Engineer: The target is TsaE, a tRNA threonylcarbamoyladenosine biosynthesis protein from Bacillota: MNKLVIKNEQETKEFGLKLADRLRPGSLVALIGDLGTGKTALTKYIAQGLGIQEAITSPTFTIVQEYHQGRLPLYHFDVYRVSDPDELFEIGYEEYFFGQGVSVVEWADLILELLPEEAIVIRIAYGSQEGERIYDIEGLEAAE

The starting binder is a nanobody: EVQLVESGGGLVQAGGSLRLSCVASGIDFDLYVMAWYRQPPGNERDWVATITDENIYYADSVKGRFTVSRDNAKNTLYLQMNSLEPEDTATYYCWDIYRDIWGQGTLVTVSS

Modelled complex:
Amino acid sequence: MNKLVIKNEQETKEFGLKLADRLRPGSLVALIGDLGTGKTALTKYIAQGLGIQEAITSPTFTIVQEYHQGRLPLYHFDVYRVSDPDELFEIGYEEYFFGQGVSVVEWADLILELLPEEAIVIRIAYGSQEGERIYDIEGLEAAE
Amino acid sequence: EVQLVESGGGLVQAGGSLRLSCVASGIDFDLYVMAWYRQPPGNERDWVATITDENIYYADSVKGRFTVSRDNAKNTLYLQMNSLEPEDTATYYCWDIYRDIWGQGTLVTVSS
């Protein structure tokens, strides 16, 4: 487990861009954190690193939004409102999670048992200073 | 301040080659994430290639024909385009992904 201090929006951007360069077909990034901790902001920078220019908004009602303009398809999930696992089966979540694109899943702690074993899990908490976040990262090797 | 200027476009017959350049000015060219995009006439911009510190990625439609490189001493990103086909006709743009800055583009026309 690696803890990383993210001091501001610029560092969120730098992290998201570097993370995007680590993603391959079938990668899944699980984002876990309370409302307002910046899950969608990080998703925006991951998408930008993949070369996606469209505005990124959380798909709270549709559960998933697809983006195809970058080097890999991006499947952005928001599972906050999912109360019945049949909703995920109805949209065919397995084709996304185990497919050839990149999945970014907000509120992923609600569905941890459905995630691939190799998922990158990022737990985002508020830090001690204004604008600061703490990332607790699993499933991502240090770049060396 | 930071500007990207593409050059090297032009008219070429099918099967020919061109080398595009993207020169960065206004800052040191030590950026690790740059990309090439193209916009065919009347269509949306399509991703062509991305270069990072560690990797180079290509769209399937250009893999094997196009090569990206960079020369940090000259603050220049290159796109070598070989075996050009009419469907490669487009305005080609470079993108500094980190700074979110686009060049103005250079037109490539491939005639049959």

Where do they meet?

Analyst: At two helical stretches of the target, around Gln10 to Asp21 and Gln48, and at loops carrying Gly51, Gln53, Gly70 and Arg71. Numbering is sequential along each chain, with no antibody scheme. All structures and binding outcomes here are computed, not measured.

Engineer: The first candidate changes the binder's valine 33 to leucine, in CDR1. Val33 has no steady contact. Would it be a stronger or weaker binder?

Analyst: Much stronger, the prediction suggests, and it becomes the baseline. Leu33 rests against target Leu17, so the longer hydrophobic side chain probably closes a gap.

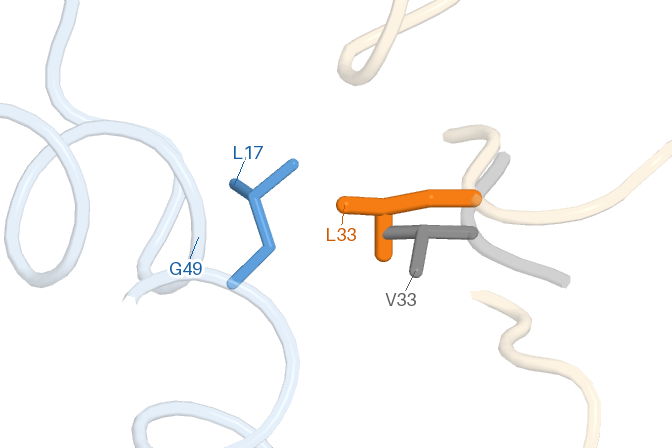
Valine 33 to leucine, with the old side chain gray, the new one orange, and target Leu17 and Gly49 blue. The close-ups each come from a single predicted structure, whose polar contacts are dashed; only those that persist from model to model count as bonds in the text.

Engineer: In CDR3, Asp100 has no regular partner. Say whether aspartate 100 to asparagine raises binding.

Analyst: It doesn't; predicted binding drops, so Asp100 stays. Asn100 only grazes target Gln48, which doesn't explain the loss.

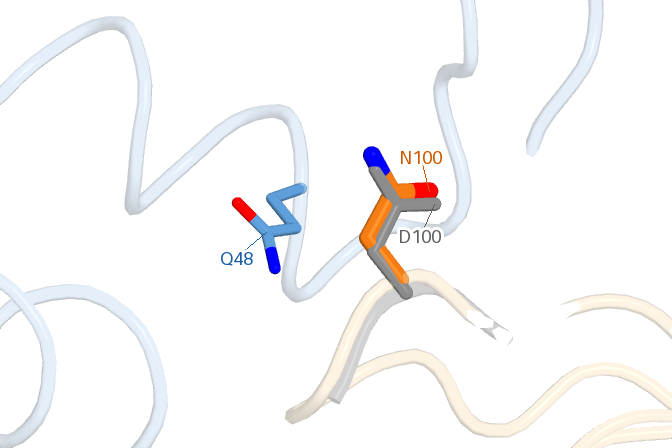
Aspartate 100 to asparagine, beside target Gln48.

Engineer: Asn55 in CDR2 hydrogen-bonds to target Asp21. Hypothetically, would asparagine 55 to aspartate make binding worse or better?

Analyst: Far worse, as modelled, and no reliable pose emerges. Aspartate replaces a hydrogen-bond donor with a negative charge, which target Asp21 would likely repel.

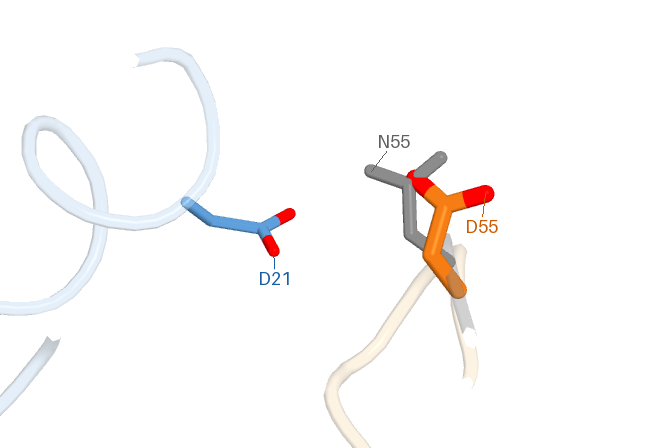
Asparagine 55 to aspartate, beside target Asp21.

Engineer: CDR2's Asp53 forms a salt bridge with target Lys18 but lies near the similarly charged target Asp21. Would aspartate 53 to tyrosine bind more weakly than the baseline, or more strongly?

Analyst: More weakly, by prediction. Tyr53 merely brushes target Lys18. Losing the salt bridge apparently outweighs any relief from repulsion.

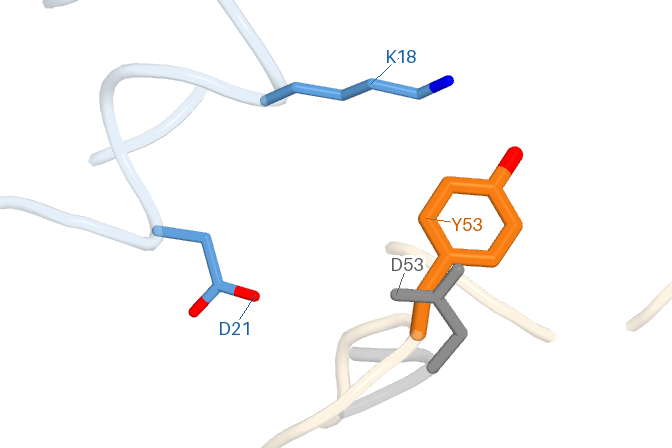
Aspartate 53 to tyrosine, with target Lys18 and Asp21.

Engineer: Take tyrosine 32 to glutamate in CDR1, with glutamate 54 to tryptophan and asparagine 55 to tyrosine in CDR2. Tyr32 skims target Lys18, Glu54 sits near target Asp21's like charge, and Asn55 bonds to that aspartate. Gain or loss?

Analyst: A large predicted loss, with no dependable pose. Two bulky rings may fit poorly around target Asp21, but no single mutation can be blamed.

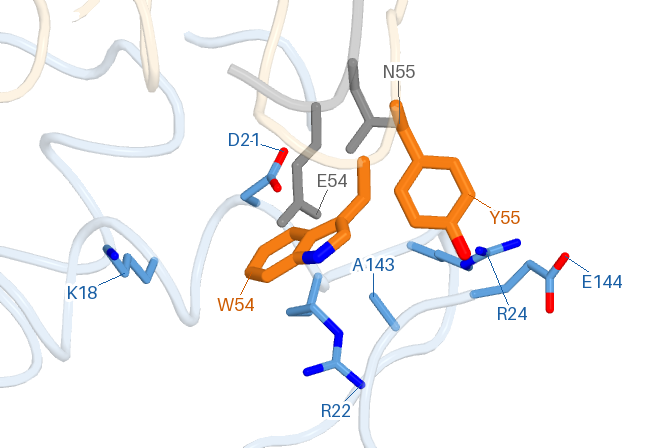
Glutamate 54 to tryptophan and asparagine 55 to tyrosine, with target Lys18, Asp21, Arg22 and Arg24.

Engineer: Another candidate combines tyrosine 32 to histidine, threonine 52 to methionine and tyrosine 98 to alanine. Tyr32 grazes target Lys18, and CDR2's Thr52 lies against target Asp21, hydrogen-bonding to it. CDR3's Tyr98 hydrogen-bonds to target Gln10 and Glu14, and through backbone to Lys13, while covering Lys13 and Leu17. Briefly, the effect on binding?

Analyst: Severely impaired in the prediction, so the baseline holds. The pose is uncertain. Removing polar groups from two anchoring points could explain it, though the effects aren't separated.

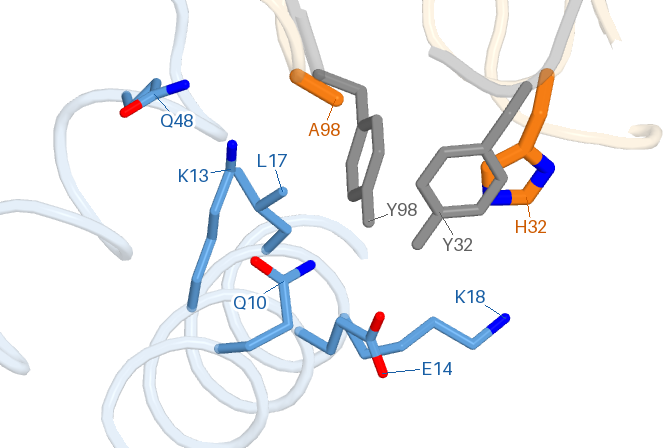
Tyrosine 98 to alanine and tyrosine 32 to histidine, laid onto the earlier pose, with target Gln10, Lys13, Glu14, Leu17 and Lys18.

Engineer: Given those bonds to the target helix, would tyrosine 98 to glutamate alone make a stronger or weaker candidate?

Analyst: Much weaker, it seems from the prediction. Glu98 keeps the backbone bond to target Lys13 and contact with Leu17, but loses the bonds to Gln10 and Glu14 and the packing against Lys13. It is probably too short, and its charge ill suited to target Glu14.

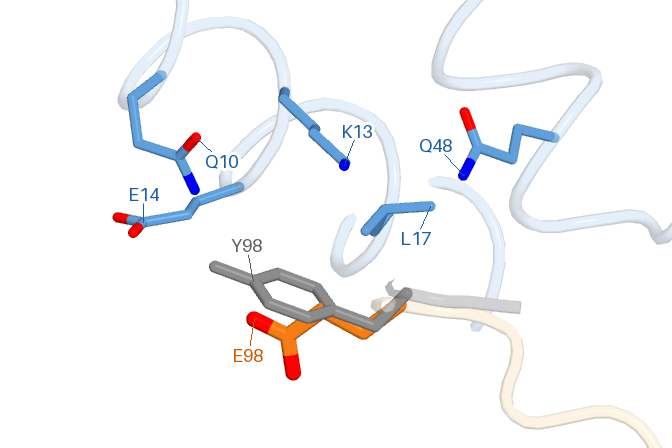
Tyrosine 98 to glutamate, with target Gln10, Lys13, Glu14 and Leu17.

Engineer: Now tyrosine 57 to tryptophan in CDR2, with isoleucine 97 to glycine and aspartate 100 to asparagine in CDR3. Tyr57 hydrogen-bonds to target Asp21's side chain and backbone and leans on target Arg71. Ile97 has packing and a backbone bond with target Gln48, while Asp100 has no steady partner. Say whether these raise binding.

Analyst: They do, by prediction, and all three join Leu33 in the baseline. Trp57 still bonds to target Asp21, though not its backbone, and lies against Arg71. Gly97 keeps the backbone bond, and Asn100 grazes target Gln48 and Gln53. Binder Trp95 regains packing against target Gln48 that was lost when Leu33 arrived, while Leu33 loosens from target Leu17.

A broader ring may suit the arginine, or glycine may let the loop settle. Neither is isolated, and Asn100 alone was unfavorable.

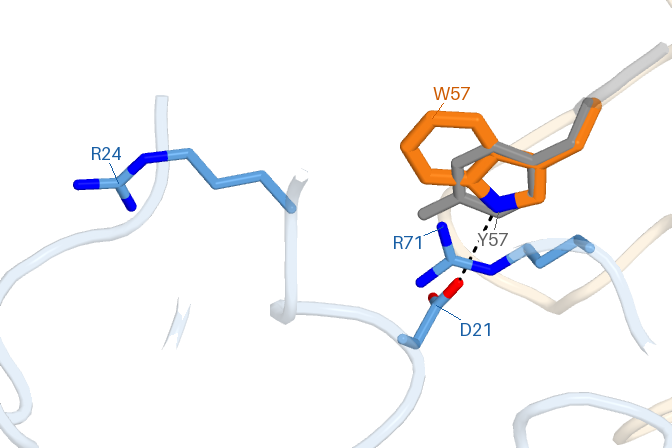
Tyrosine 57 to tryptophan, with target Asp21, Arg24 and Arg71.

Engineer: Within CDR3, consider tryptophan 95 to asparagine, glycine 97 to threonine and tyrosine 98 to histidine. Trp95 covers target Gln48, Gly51 and Gln53, Gly97 bonds to target Gln48, and Tyr98 holds the target helix. Would binding be worse or better?

Analyst: Far worse, as computed, without a trustworthy pose. Shrinking two aromatic side chains plausibly removes too much contact surface, but each mutation's share is unknown.

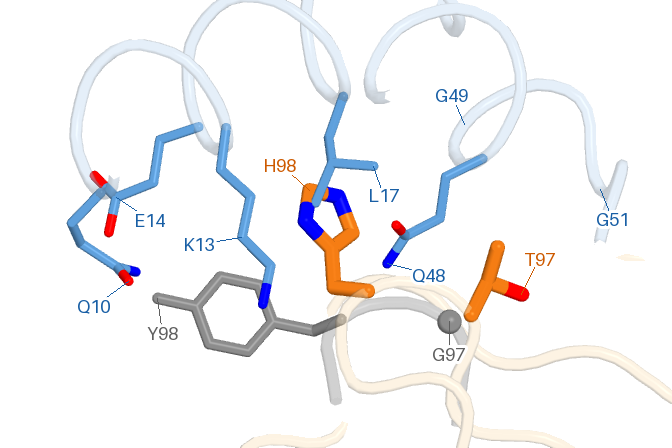
Tyrosine 98 to histidine and glycine 97 to threonine, laid onto the earlier pose, with target Gln10, Glu14, Leu17 and Gln48.

Engineer: Tyr98 still bonds to target Gln10 and Glu14. Would tyrosine 98 to tryptophan bind more weakly than the baseline, or more strongly?

Analyst: Far more weakly is the expectation. No convincing pose appears. The larger ring probably cannot reproduce tyrosine's hydrogen-bond geometry.

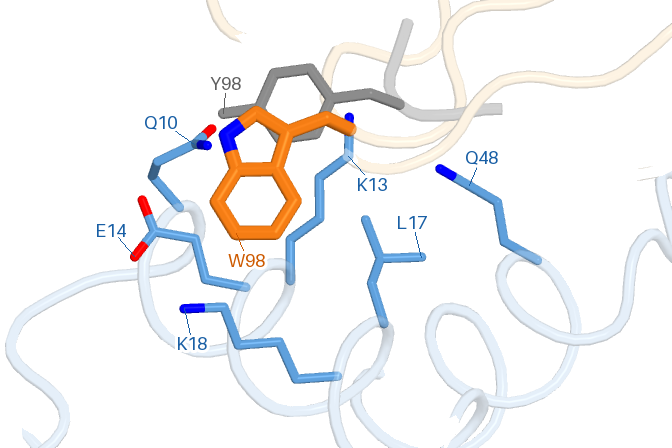
Tyrosine 98 to tryptophan, with target Gln10, Lys13, Glu14 and Leu17.

Engineer: With the same contacts at stake, is tyrosine 98 to phenylalanine a gain or a loss, in your view?

Analyst: A large computed loss, again with an unsettled pose. Phenylalanine lacks only the hydroxyl, which suggests that the bonds to target Gln10 and Glu14 are central.

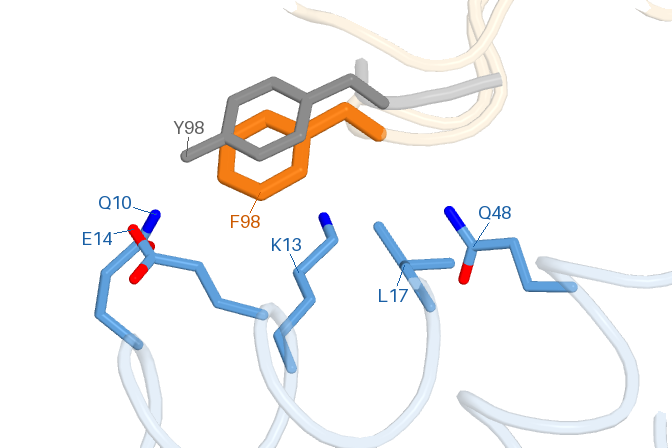
Tyrosine 98 to phenylalanine, with target Gln10, Lys13, Glu14 and Leu17.

Engineer: Binder Asn100 lightly touches target Gln48 and Gln53. Briefly: asparagine 100 to leucine, and binding?

Analyst: It sharply impairs predicted binding and leaves the placement uncertain. A hydrophobic group may be unwelcome beside those glutamines, but such light contacts hardly explain so large a drop.

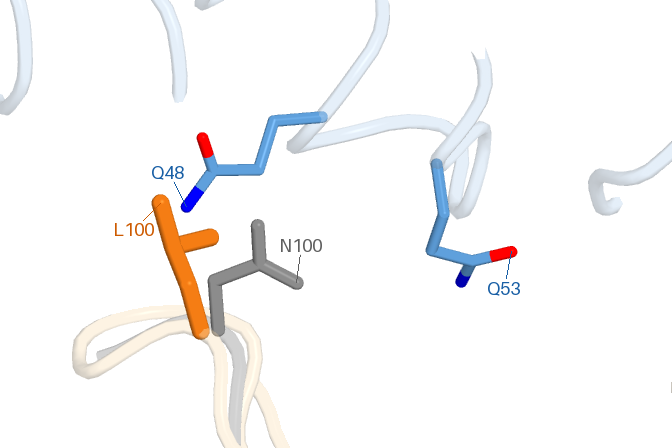
Asparagine 100 to leucine, laid onto the earlier pose, with target Gln48 and Gln53.

Engineer: Take leucine 33 to isoleucine, glycine 97 to asparagine and tyrosine 98 to arginine. Leu33 now skims target Leu17, Gln48 and Gly49, Gly97 bonds to target Gln48, and Tyr98 grips the target helix. A stronger or weaker candidate?

Analyst: Much weaker, as modelled. The binder sits differently, with Ile33 against target Glu113, Asn97 hydrogen-bonded to target Tyr93, and Arg98 salt-bridged to target Glu117. The move probably reflects lost anchoring at the original site.

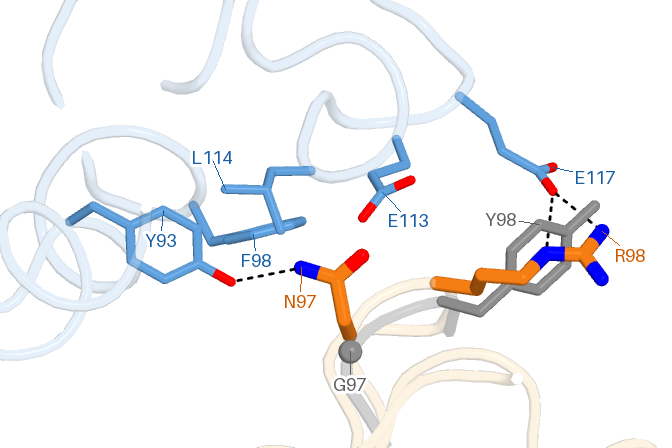
Tyrosine 98 to arginine and glycine 97 to asparagine, with the old binder laid onto the new pose near target Tyr93, Glu113 and Glu117.

Engineer: CDR3's Arg99 just reaches target Lys13. Say whether arginine 99 to lysine raises binding.

Analyst: It doesn't; predicted binding is about flat, and Arg99 stays. Lys99 makes no lasting contact. A peripheral swap that preserves charge likely disturbs little.

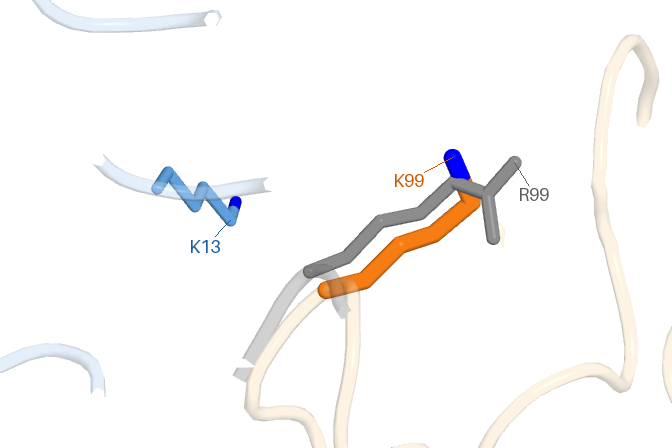
Arginine 99 to lysine, beside target Lys13.

Engineer: Binder Asn55 both hydrogen-bonds to target Asp21 and rests against it. Would asparagine 55 to phenylalanine make binding worse or better?

Analyst: Far worse, by prediction. Phe55 lies against target Asp21, Arg24 and Arg71 without the hydrogen bond, and the pose shifts. Tyr32 gains a bond to target Lys18, Asp53 a backbone bond to target Asp21, and Leu33 packing against target Gln48. In the binder's framework, however, Tyr37 loses its bond to target Gly51's backbone, and Trp47 leaves target Gly70 and Arg71. Together with the aspartate and tyrosine results, this suggests position 55 needs a small, neutral donor.

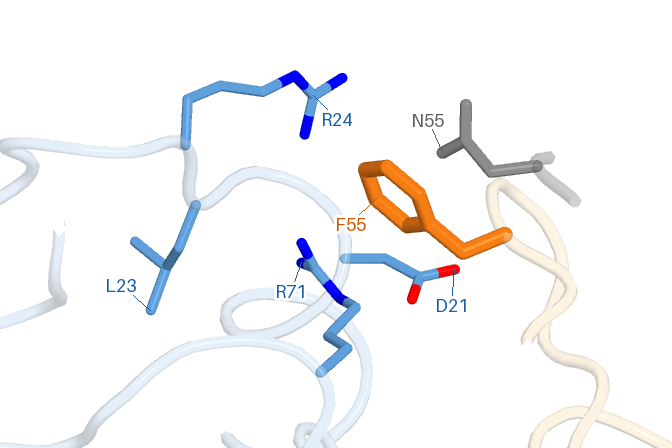
Asparagine 55 to phenylalanine, with target Asp21, Leu23, Arg24 and Arg71.

Engineer: Which design is best overall?

Analyst: The one carrying valine 33 to leucine, tyrosine 57 to tryptophan, isoleucine 97 to glycine and aspartate 100 to asparagine. It is predicted to bind far better than the start, with a confidently modelled interface: EVQLVESGGGLVQAGGSLRLSCVASGIDFDLYLMAWYRQPPGNERDWVATITDENIWYADSVKGRFTVSRDNAKNTLYLQMNSLEPEDTATYYCWDGYRNIWGQGTLVTVSS

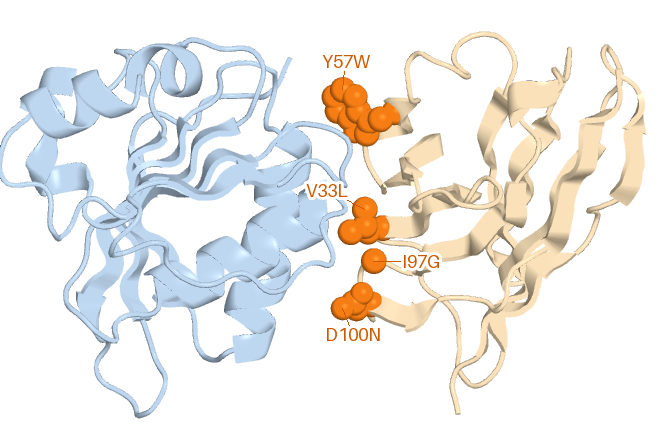
The final complex, with the target pale blue, the binder pale orange, and side chains that differ from the start as orange spheres.

Engineer: What does this target want from a binder?

Analyst: The predictions favor tyrosine at binder position 98, its ring against target Lys13 and Leu17 and its hydroxyl reaching Gln10 and Glu14. Around target Asp21 they favor neutral donors, the binder's Thr52, Asn55 and Trp57, with Asp53 retained near target Lys18. The binder's aromatic Tyr37, Trp47, Trp95 and Trp102 hold the target loops. Leucine is preferred to valine at binder position 33, while Trp57, Gly97 and Asn100 are supported only as a set.

They disfavor replacing binder Tyr98, even with another aromatic, putting an acid or a bulky ring at 55, or placing leucine at 100.